# Nanobody substitutions against a putative Rickettsia 17 kDa surface antigen

The target is a putative Rickettsia 17 kDa surface antigen from Rhodospirillales.

Target sequence, possibly one domain of the protein: MDAADNAGLQGALRQVAAKPVDEVVGWANPDSGKRGAVKILRDGYDSDNRPCREFHSVVILDKLYQHATGFLCRQPDGAWEVADLREFPLFRRPD

Starting nanobody, numbered sequentially along the chain: QVQLQESGGGLVQAGGSLRLSCAASGNTSGIIIMGWYRQAPGKEREFVAAINILGDTDYADSVKGRFTISRDNAKNTVYLQMNSLKPEDTAVYYCASIGDNYWGQGTQVTVSS

The predicted pose of the binder on its target:
Amino acid sequence: MDAADNAGLQGALRQVAAKPVDEVVGWANPDSGKRGAVKILRDGYDSDNRPCREFHSVVILDKLYQHATGFLCRQPDGAWEVADLREFPLFRRPD
Amino acid sequence: QVQLQESGGGLVQAGGSLRLSCAASGNTSGIIIMGWYRQAPGKEREFVAAINILGDTDYADSVKGRFTISRDNAKNTVYLQMNSLKPEDTAVYYCASIGDNYWGQGTQVTVSS
């Protein structure tokens, strides 16, 4: 992921934090050819009773897919912070 | 876990059309790519078409321009519209959730000359 890829992902995460469960937010980087999708899977709370939302993130380059889960947790200042990112192995869509 | 159920197969004359459906149930929130594969007797299973979470589609060269994959997110259902069918399209067609490796049981498509 280059810097523009990461900026696209971060923008999508800010948007998705306010969306219903399962609503997809996409991002794209035409220069790298990467695209992505994020969506919320469920709602909950962390050990400090902060609201958290589990998300699913997919990065797509041609036939290659990398996906991850993580949490968006509400900070005291009202911002969302990413926590507990778990990446899965890359896979390729079979021909 | 995800369950996939295909429907819409059958017998059709060459030049005809069929529409296959694949209904997904269970924990469908993790589905990234849905697609269709087919297997003719004595041959290896081959890719036909796929549609991903962003709506991007891809097709095997042998079906481009004749087959169209589409999705109804509200019903968790994927469709394969098959037009201008040829005898070489005869196969069992399988729906798949690609990446997490869930498969339907298949539906037979037979194209007579």

All structures and binding effects described here are computed predictions, and none has been measured.

## CDR1 and CDR2 around target Tyr65

Binder Ile33, in CDR1, rests against target Tyr65, Phe91 and Arg93. What does Ile33→Pro do?

Prediction: The modelled interface deteriorates sharply, and the starting design stays. No reliable binding pose emerges. Proline restricts the backbone and has less reach than isoleucine, so it may disturb both the loop and its packing.

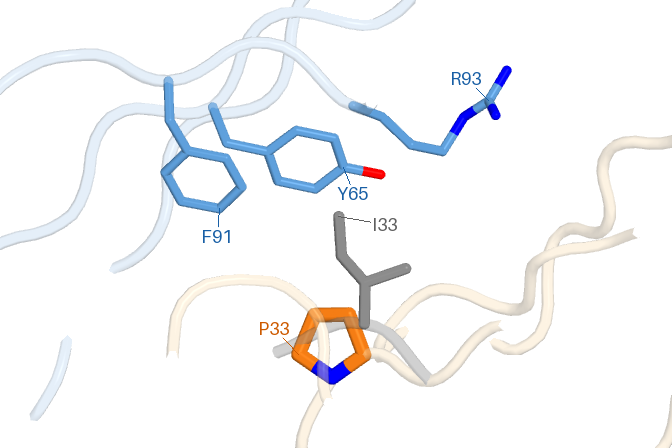
Ile33→Pro laid onto the earlier pose, with the old side chain gray, the new one orange, and target Tyr65, Phe91 and Arg93 blue. In every panel, a dashed line is a polar contact in that particular model; the description keeps to bonds found in a majority of the models.

In CDR2, binder Asn52 lies against target Tyr65 and forms a hydrogen bond with it. How does Asn52→Ser fare?

Prediction: The effect is strongly negative, so Asn52 is kept. The variant cannot be placed on the target with confidence. Serine can also form hydrogen bonds, but it is probably too short to reproduce the contact made by the amide.

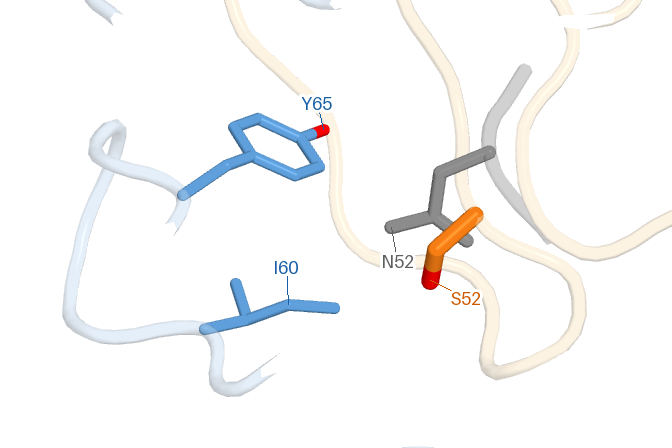
Asn52→Ser, with target Ile60 and Tyr65.

## Around target Phe91 and Arg93

Binder Gly99, in CDR3, only grazes target Phe91. What follows from Gly99→Leu?

Prediction: The modelled interface improves greatly, and this variant becomes the best design so far. Leu99 packs against target His67 and Phe91, probably covering ring surfaces that glycine cannot reach. Other contacts rearrange too. Binder Ile98 now meets target Phe91, and binder Tyr37, in the framework, gains a hydrogen bond to the backbone of target Pro94. Meanwhile binder Ile32 loses target His67 and Phe91, and binder Ile33 also leaves that phenylalanine. In effect, CDR3 takes over this patch from CDR1.

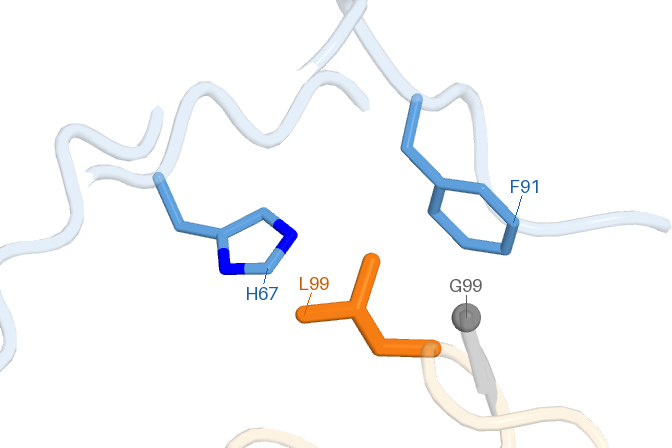
Gly99→Leu, with target His67 and Phe91.

Binder Asp58, in CDR2, forms a salt bridge with target Arg93. With Leu99 in place, what is the effect of Asp58→Asn?

Prediction: The effect is large and negative, and Asp58 stays. The variant's pose is uncertain. Asparagine has nearly the shape of aspartate but no charge, which suggests that attraction to the arginine matters here.

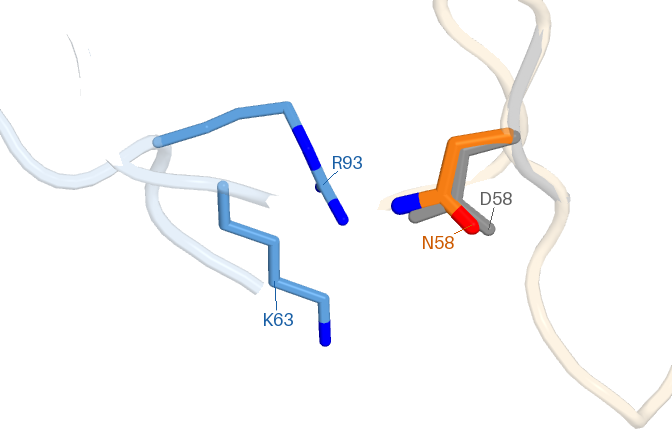
Asp58→Asn laid onto the earlier pose, with target Lys63 and Arg93.

Binder Ile98, in CDR3, contacts target Phe91 and Arg93. How does the interface respond to Ile98→Arg?

Prediction: It deteriorates markedly in the model, so the substitution is dropped. No dependable arrangement of the complex is found. A likely reason is that a compact hydrophobic group gives way to a long, positively charged one beside the target's own arginine.

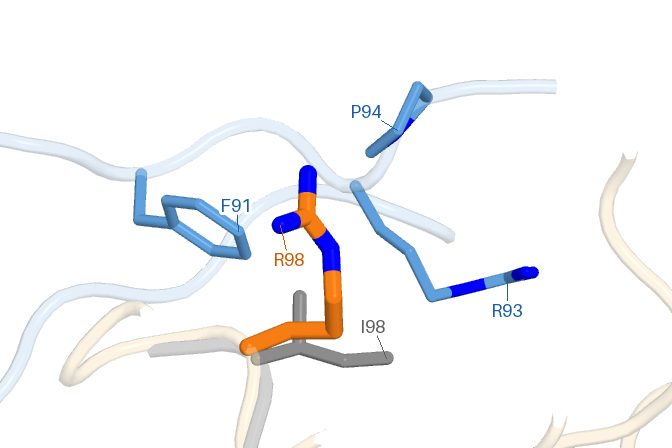
Ile98→Arg, with target Phe91, Arg93 and Pro94.

## CDR2 at target Tyr65

Binder Asn52 still touches target Tyr65 and shares a hydrogen bond with it. What happens with Asn52→Asp?

Prediction: A large deterioration of the modelled interface leaves Asn52 in place. The variant has no trustworthy pose. Aspartate keeps the size but adds a charge and loses the amide's hydrogen bond donor. Together with the serine variant, this suggests that both reach and a neutral amide matter.

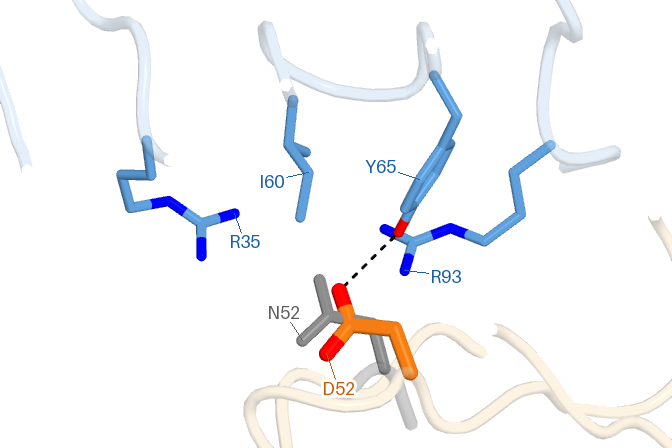
Asn52→Asp, with target Arg35, Ile60, Tyr65 and Arg93.

## CDR1 against the target's strands

Binder Ser29 makes a backbone hydrogen bond to target Lys39. What does Ser29→Phe bring?

Prediction: The effect is strongly negative, and serine is retained. The binder shifts on the target, with Phe29 lying against target His56, His67, Thr69 and Phe88. The bond to target Lys39 is gone, as is the one between binder Tyr37 and target Pro94. The ring's new packing apparently fails to make up for disturbing the earlier arrangement.

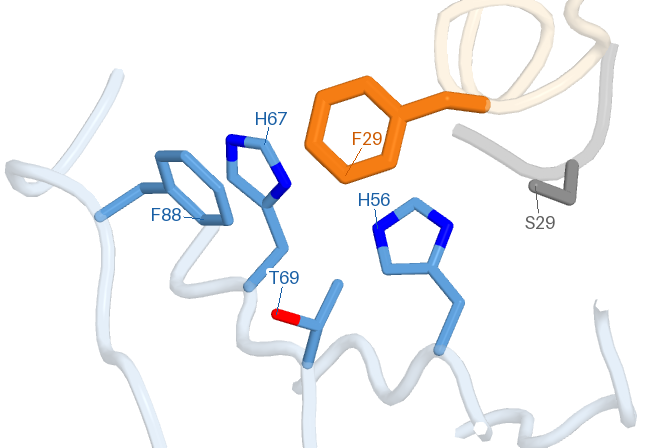
Ser29→Phe, with the old binder laid onto the new pose beside target His56, His67, Thr69 and Phe88.

Next door, binder Gly30 makes only glancing contact with target His56. What is expected of Gly30→Thr?

Prediction: The effect is positive, and the variant carrying Thr30 and Leu99 becomes the best design so far. Thr30 merely brushes target Leu41 and His56, so contacts do not readily explain the gain. One possibility is that replacing flexible glycine with a branched residue steadies CDR1.

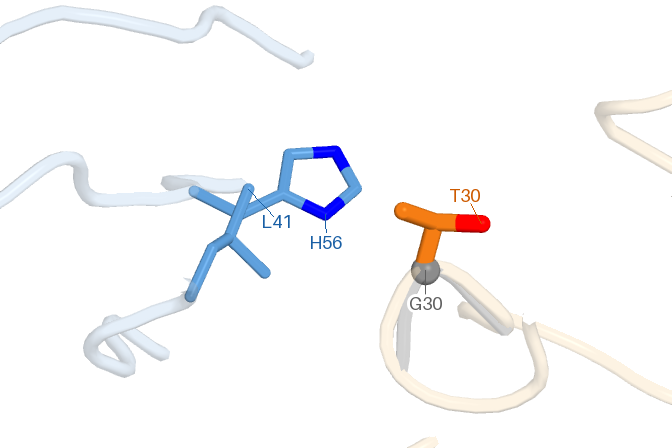
Gly30→Thr, with target Leu41 and His56.

## Near the target's basic residues

Binder Asp58 remains paired with target Arg93. How does Asp58→Glu compare?

Prediction: The modelled interface deteriorates substantially, so aspartate stays. Glu58 forms salt bridges with target Lys63 and Arg93, and binder Ile32 regains target His67. These added contacts do not explain the loss, though the longer, more flexible side chain may be costlier to hold in place. Given the asparagine variant, the position seems to need both negative charge and short reach.

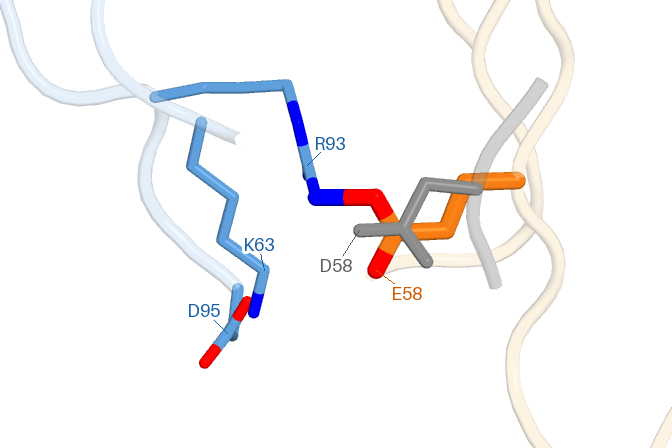
Asp58→Glu, with target Lys63, Arg93 and Asp95.

Binder Ser29, now beside Thr30, keeps its backbone hydrogen bond to target Lys39. What comes of Ser29→Leu?

Prediction: The substitution has a large negative effect and is set aside. Where this variant would sit is unclear. As with phenylalanine, a bulky hydrophobic side chain may be incompatible with the loop position that allows the backbone bond.

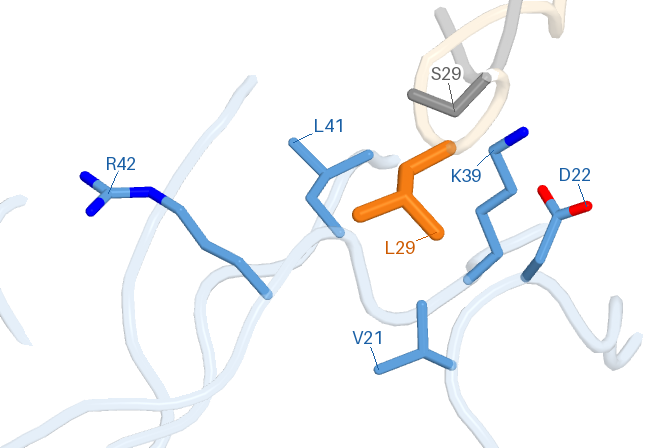
Ser29→Leu, with target Val21, Asp22, Lys39, Leu41 and Arg42.

## The target's aromatic patch

In the best design so far, binder Ile33 sits against target Tyr65 and Arg93. What does Ile33→Met change?

Prediction: The modelled interface deteriorates greatly, and Ile33 remains. No convincing pose results. Methionine is also hydrophobic, but it is longer, unbranched and more flexible, so shape probably counts for more here than hydrophobicity alone.

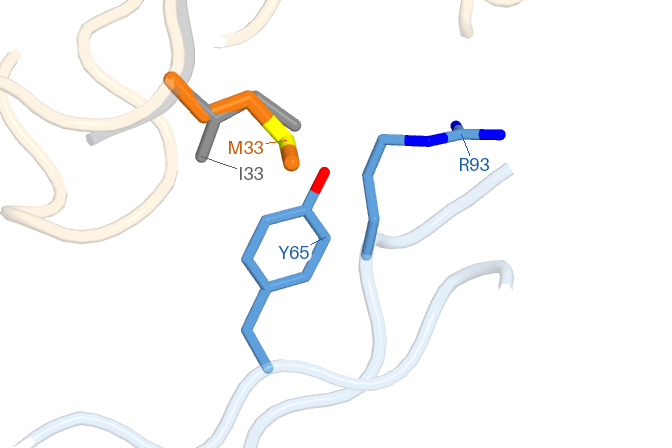
Ile33→Met laid onto the earlier pose, with target Tyr65 and Arg93.

Binder Leu99 lies against target His67 and Phe91. How does Leu99→Phe turn out?

Prediction: The effect is strongly negative, and leucine is carried forward. Phe99 touches the same target residues, and binder Asp58 adds packing against target Arg93, so the contacts offer no clear cause. With glycine and phenylalanine both well behind leucine, the site may suit a medium aliphatic side chain better than a rigid ring.

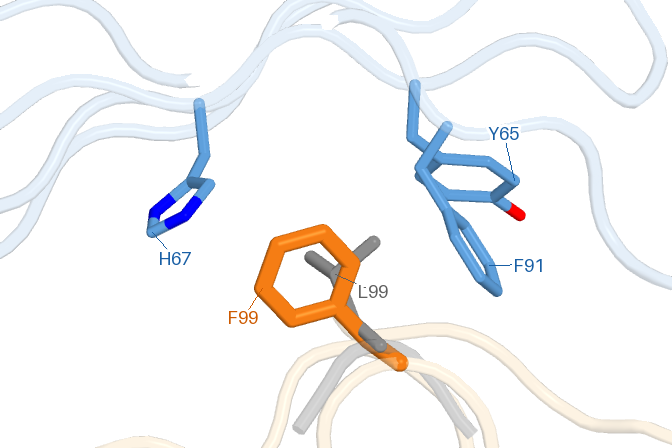
Leu99→Phe, with target Tyr65, His67 and Phe91.

## CDR2 at target Arg35 and Val24

Binder Asp56 forms a salt bridge with Arg35, on a target strand. What is the result of Asp56→Thr?

Prediction: Asp56 is kept, because the modelled interface deteriorates steeply. The variant lacks a well-defined pose. Neutral threonine cannot form the salt bridge, whose loss is the likeliest explanation.

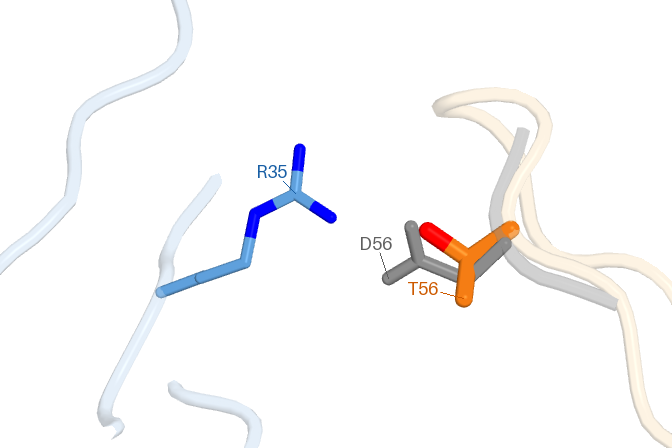
Asp56→Thr laid onto the earlier pose, with target Arg35.

Binder Ile53 touches Val24, in a target loop. What does Ile53→Tyr do to the design?

Prediction: A large negative effect rules the substitution out. The complex cannot be modelled with confidence. Isoleucine against valine is a compact aliphatic contact, and tyrosine's ring and hydroxyl may be too bulky or too polar for it.

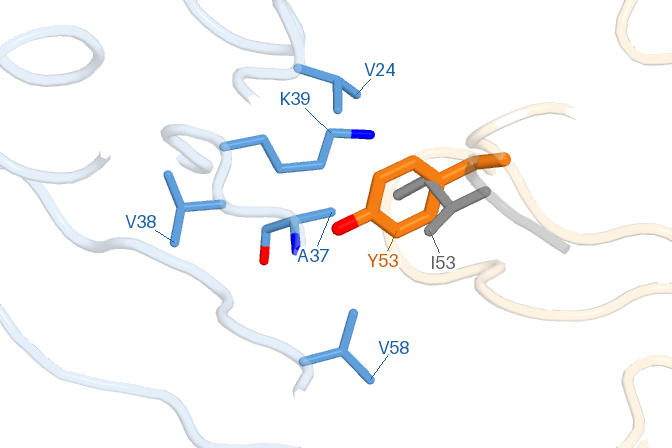
Ile53→Tyr laid onto the earlier pose, with target Val24, Ala37, Lys39 and Val58.

## Packing on target Tyr65 and Arg93

Binder Ile33 spans target Tyr65 and Arg93. What happens when Ile33→Val shortens it by one carbon?

Prediction: The modelled interface deteriorates by a wide margin, and isoleucine stays. Val33 keeps target Tyr65 but loses Arg93. Elsewhere, binder Ile32, Asp58 and Leu99 gain packing against target His67, Arg93 and Tyr65, respectively. Alongside proline and methionine, this suggests that isoleucine's particular length and branching let it meet the tyrosine and the arginine together.

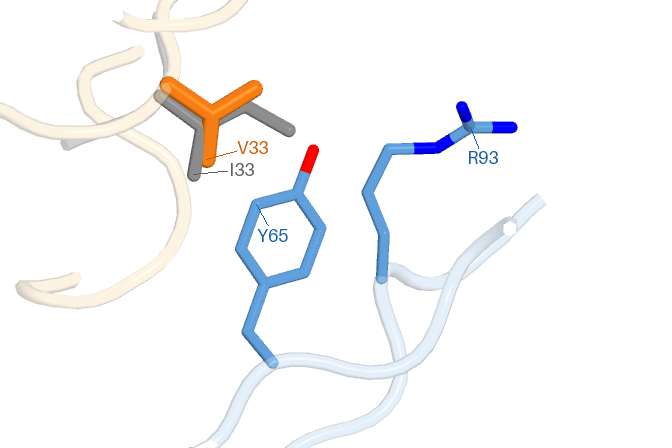
Ile33→Val, with target Tyr65 and Arg93.

Binder Asn52 offers target Tyr65 both packing and a hydrogen bond. What is the outcome of Asn52→Trp?

Prediction: The effect is heavily negative, leaving the best design so far unchanged. No credible binding geometry appears. The indole probably crowds a site fitted to a small amide, which neither serine nor aspartate could replace either.

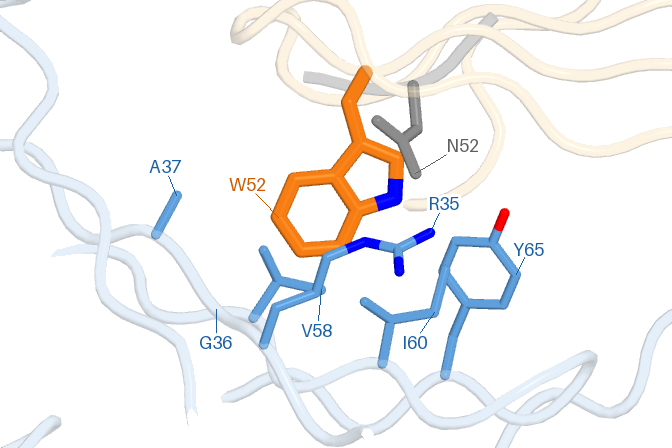
Asn52→Trp, with target Arg35, Val58, Ile60 and Tyr65.

Binder Ile32, in CDR1, nestles against His56, Val58 and Tyr65 on the target's strands. How does Ile32→Trp fare?

Prediction: The modelled interface deteriorates severely, so Ile32 is retained. Trp32 contacts target Ala37, Lys39, His56 and Val58 and forms a hydrogen bond with the histidine, but it no longer meets target Tyr65. Losing the tyrosine, or the strain of fitting a large ring, may outweigh the new contacts.

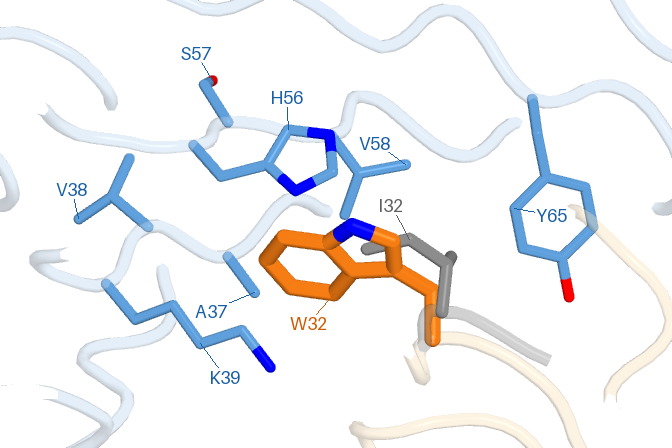
Ile32→Trp, with target Ala37, Lys39, His56, Val58 and Tyr65.

Binder Ile98 leans on target Phe91 and Arg93. What follows from Ile98→Ser?

Prediction: The effect is large and negative, and Ile98 stays. The variant's placement is unresolved. Small, polar serine probably gives up the packing against the ring and the arginine's hydrocarbon stem. Since substituting arginine is also unfavorable, the position appears to need hydrophobic bulk.

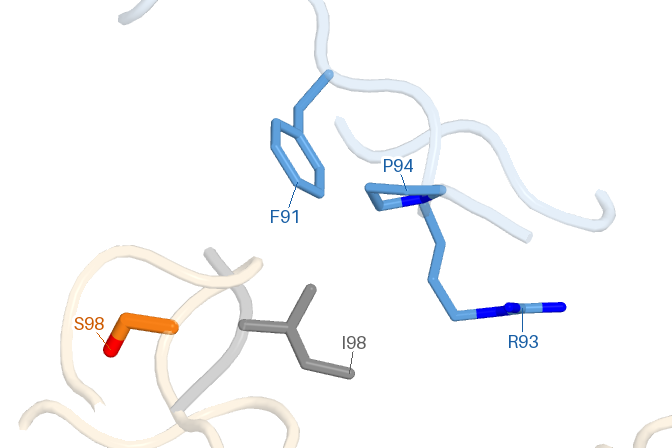
Ile98→Ser laid onto the earlier pose, with target Phe91, Arg93 and Pro94.

## The whole interface

The best design overall is Gly30→Thr/Gly99→Leu. Its interface is modelled with confidence and is greatly improved over that of the starting design.

Final nanobody sequence: QVQLQESGGGLVQAGGSLRLSCAASGNTSTIIIMGWYRQAPGKEREFVAAINILGDTDYADSVKGRFTISRDNAKNTVYLQMNSLKPEDTAVYYCASILDNYWGQGTQVTVSS

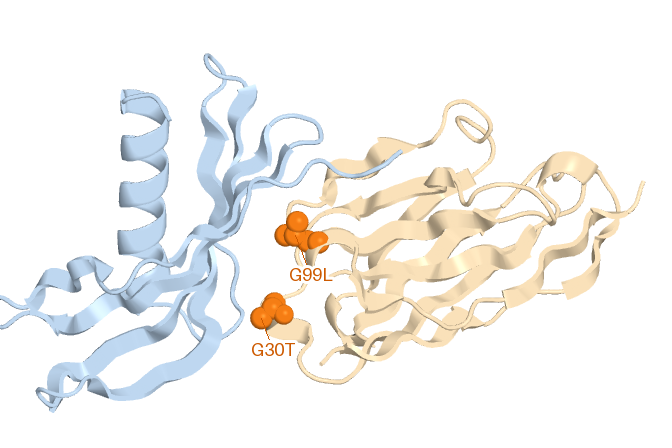
The final complex, with the target pale blue, the binder pale orange, and the side chains from Gly30→Thr/Gly99→Leu as orange spheres.

The predictions favor a binder that meets the target's aromatic residues with medium aliphatic side chains. Binder Ile32 and Ile33 cover target Tyr65, binder Ile98 meets target Phe91, and binder Leu99, the source of the largest gain, covers target His67 and Phe91. In CDR1, threonine is preferred to glycine at position 30, for reasons the contacts leave open.

The favored polar contacts are just as specific: a neutral amide at binder position 52 for target Tyr65, aspartates at binder positions 56 and 58 for target Arg35 and Arg93, and a small serine at binder position 29 for the backbone bond to target Lys39. Binder Ile53 suits target Val24 better than tyrosine does. Binder Tyr37, Phe47 and Leu54 also contact the target, but no variant tests them.

The predictions argue against aromatic residues at binder positions 29, 32, 52, 53 and 99, against neutralizing either aspartate, and against polar residues at 98. Even conservative substitutions at 33, 52 and 58 are strongly disfavored, and extra contacts alone are no sign of stronger predicted binding.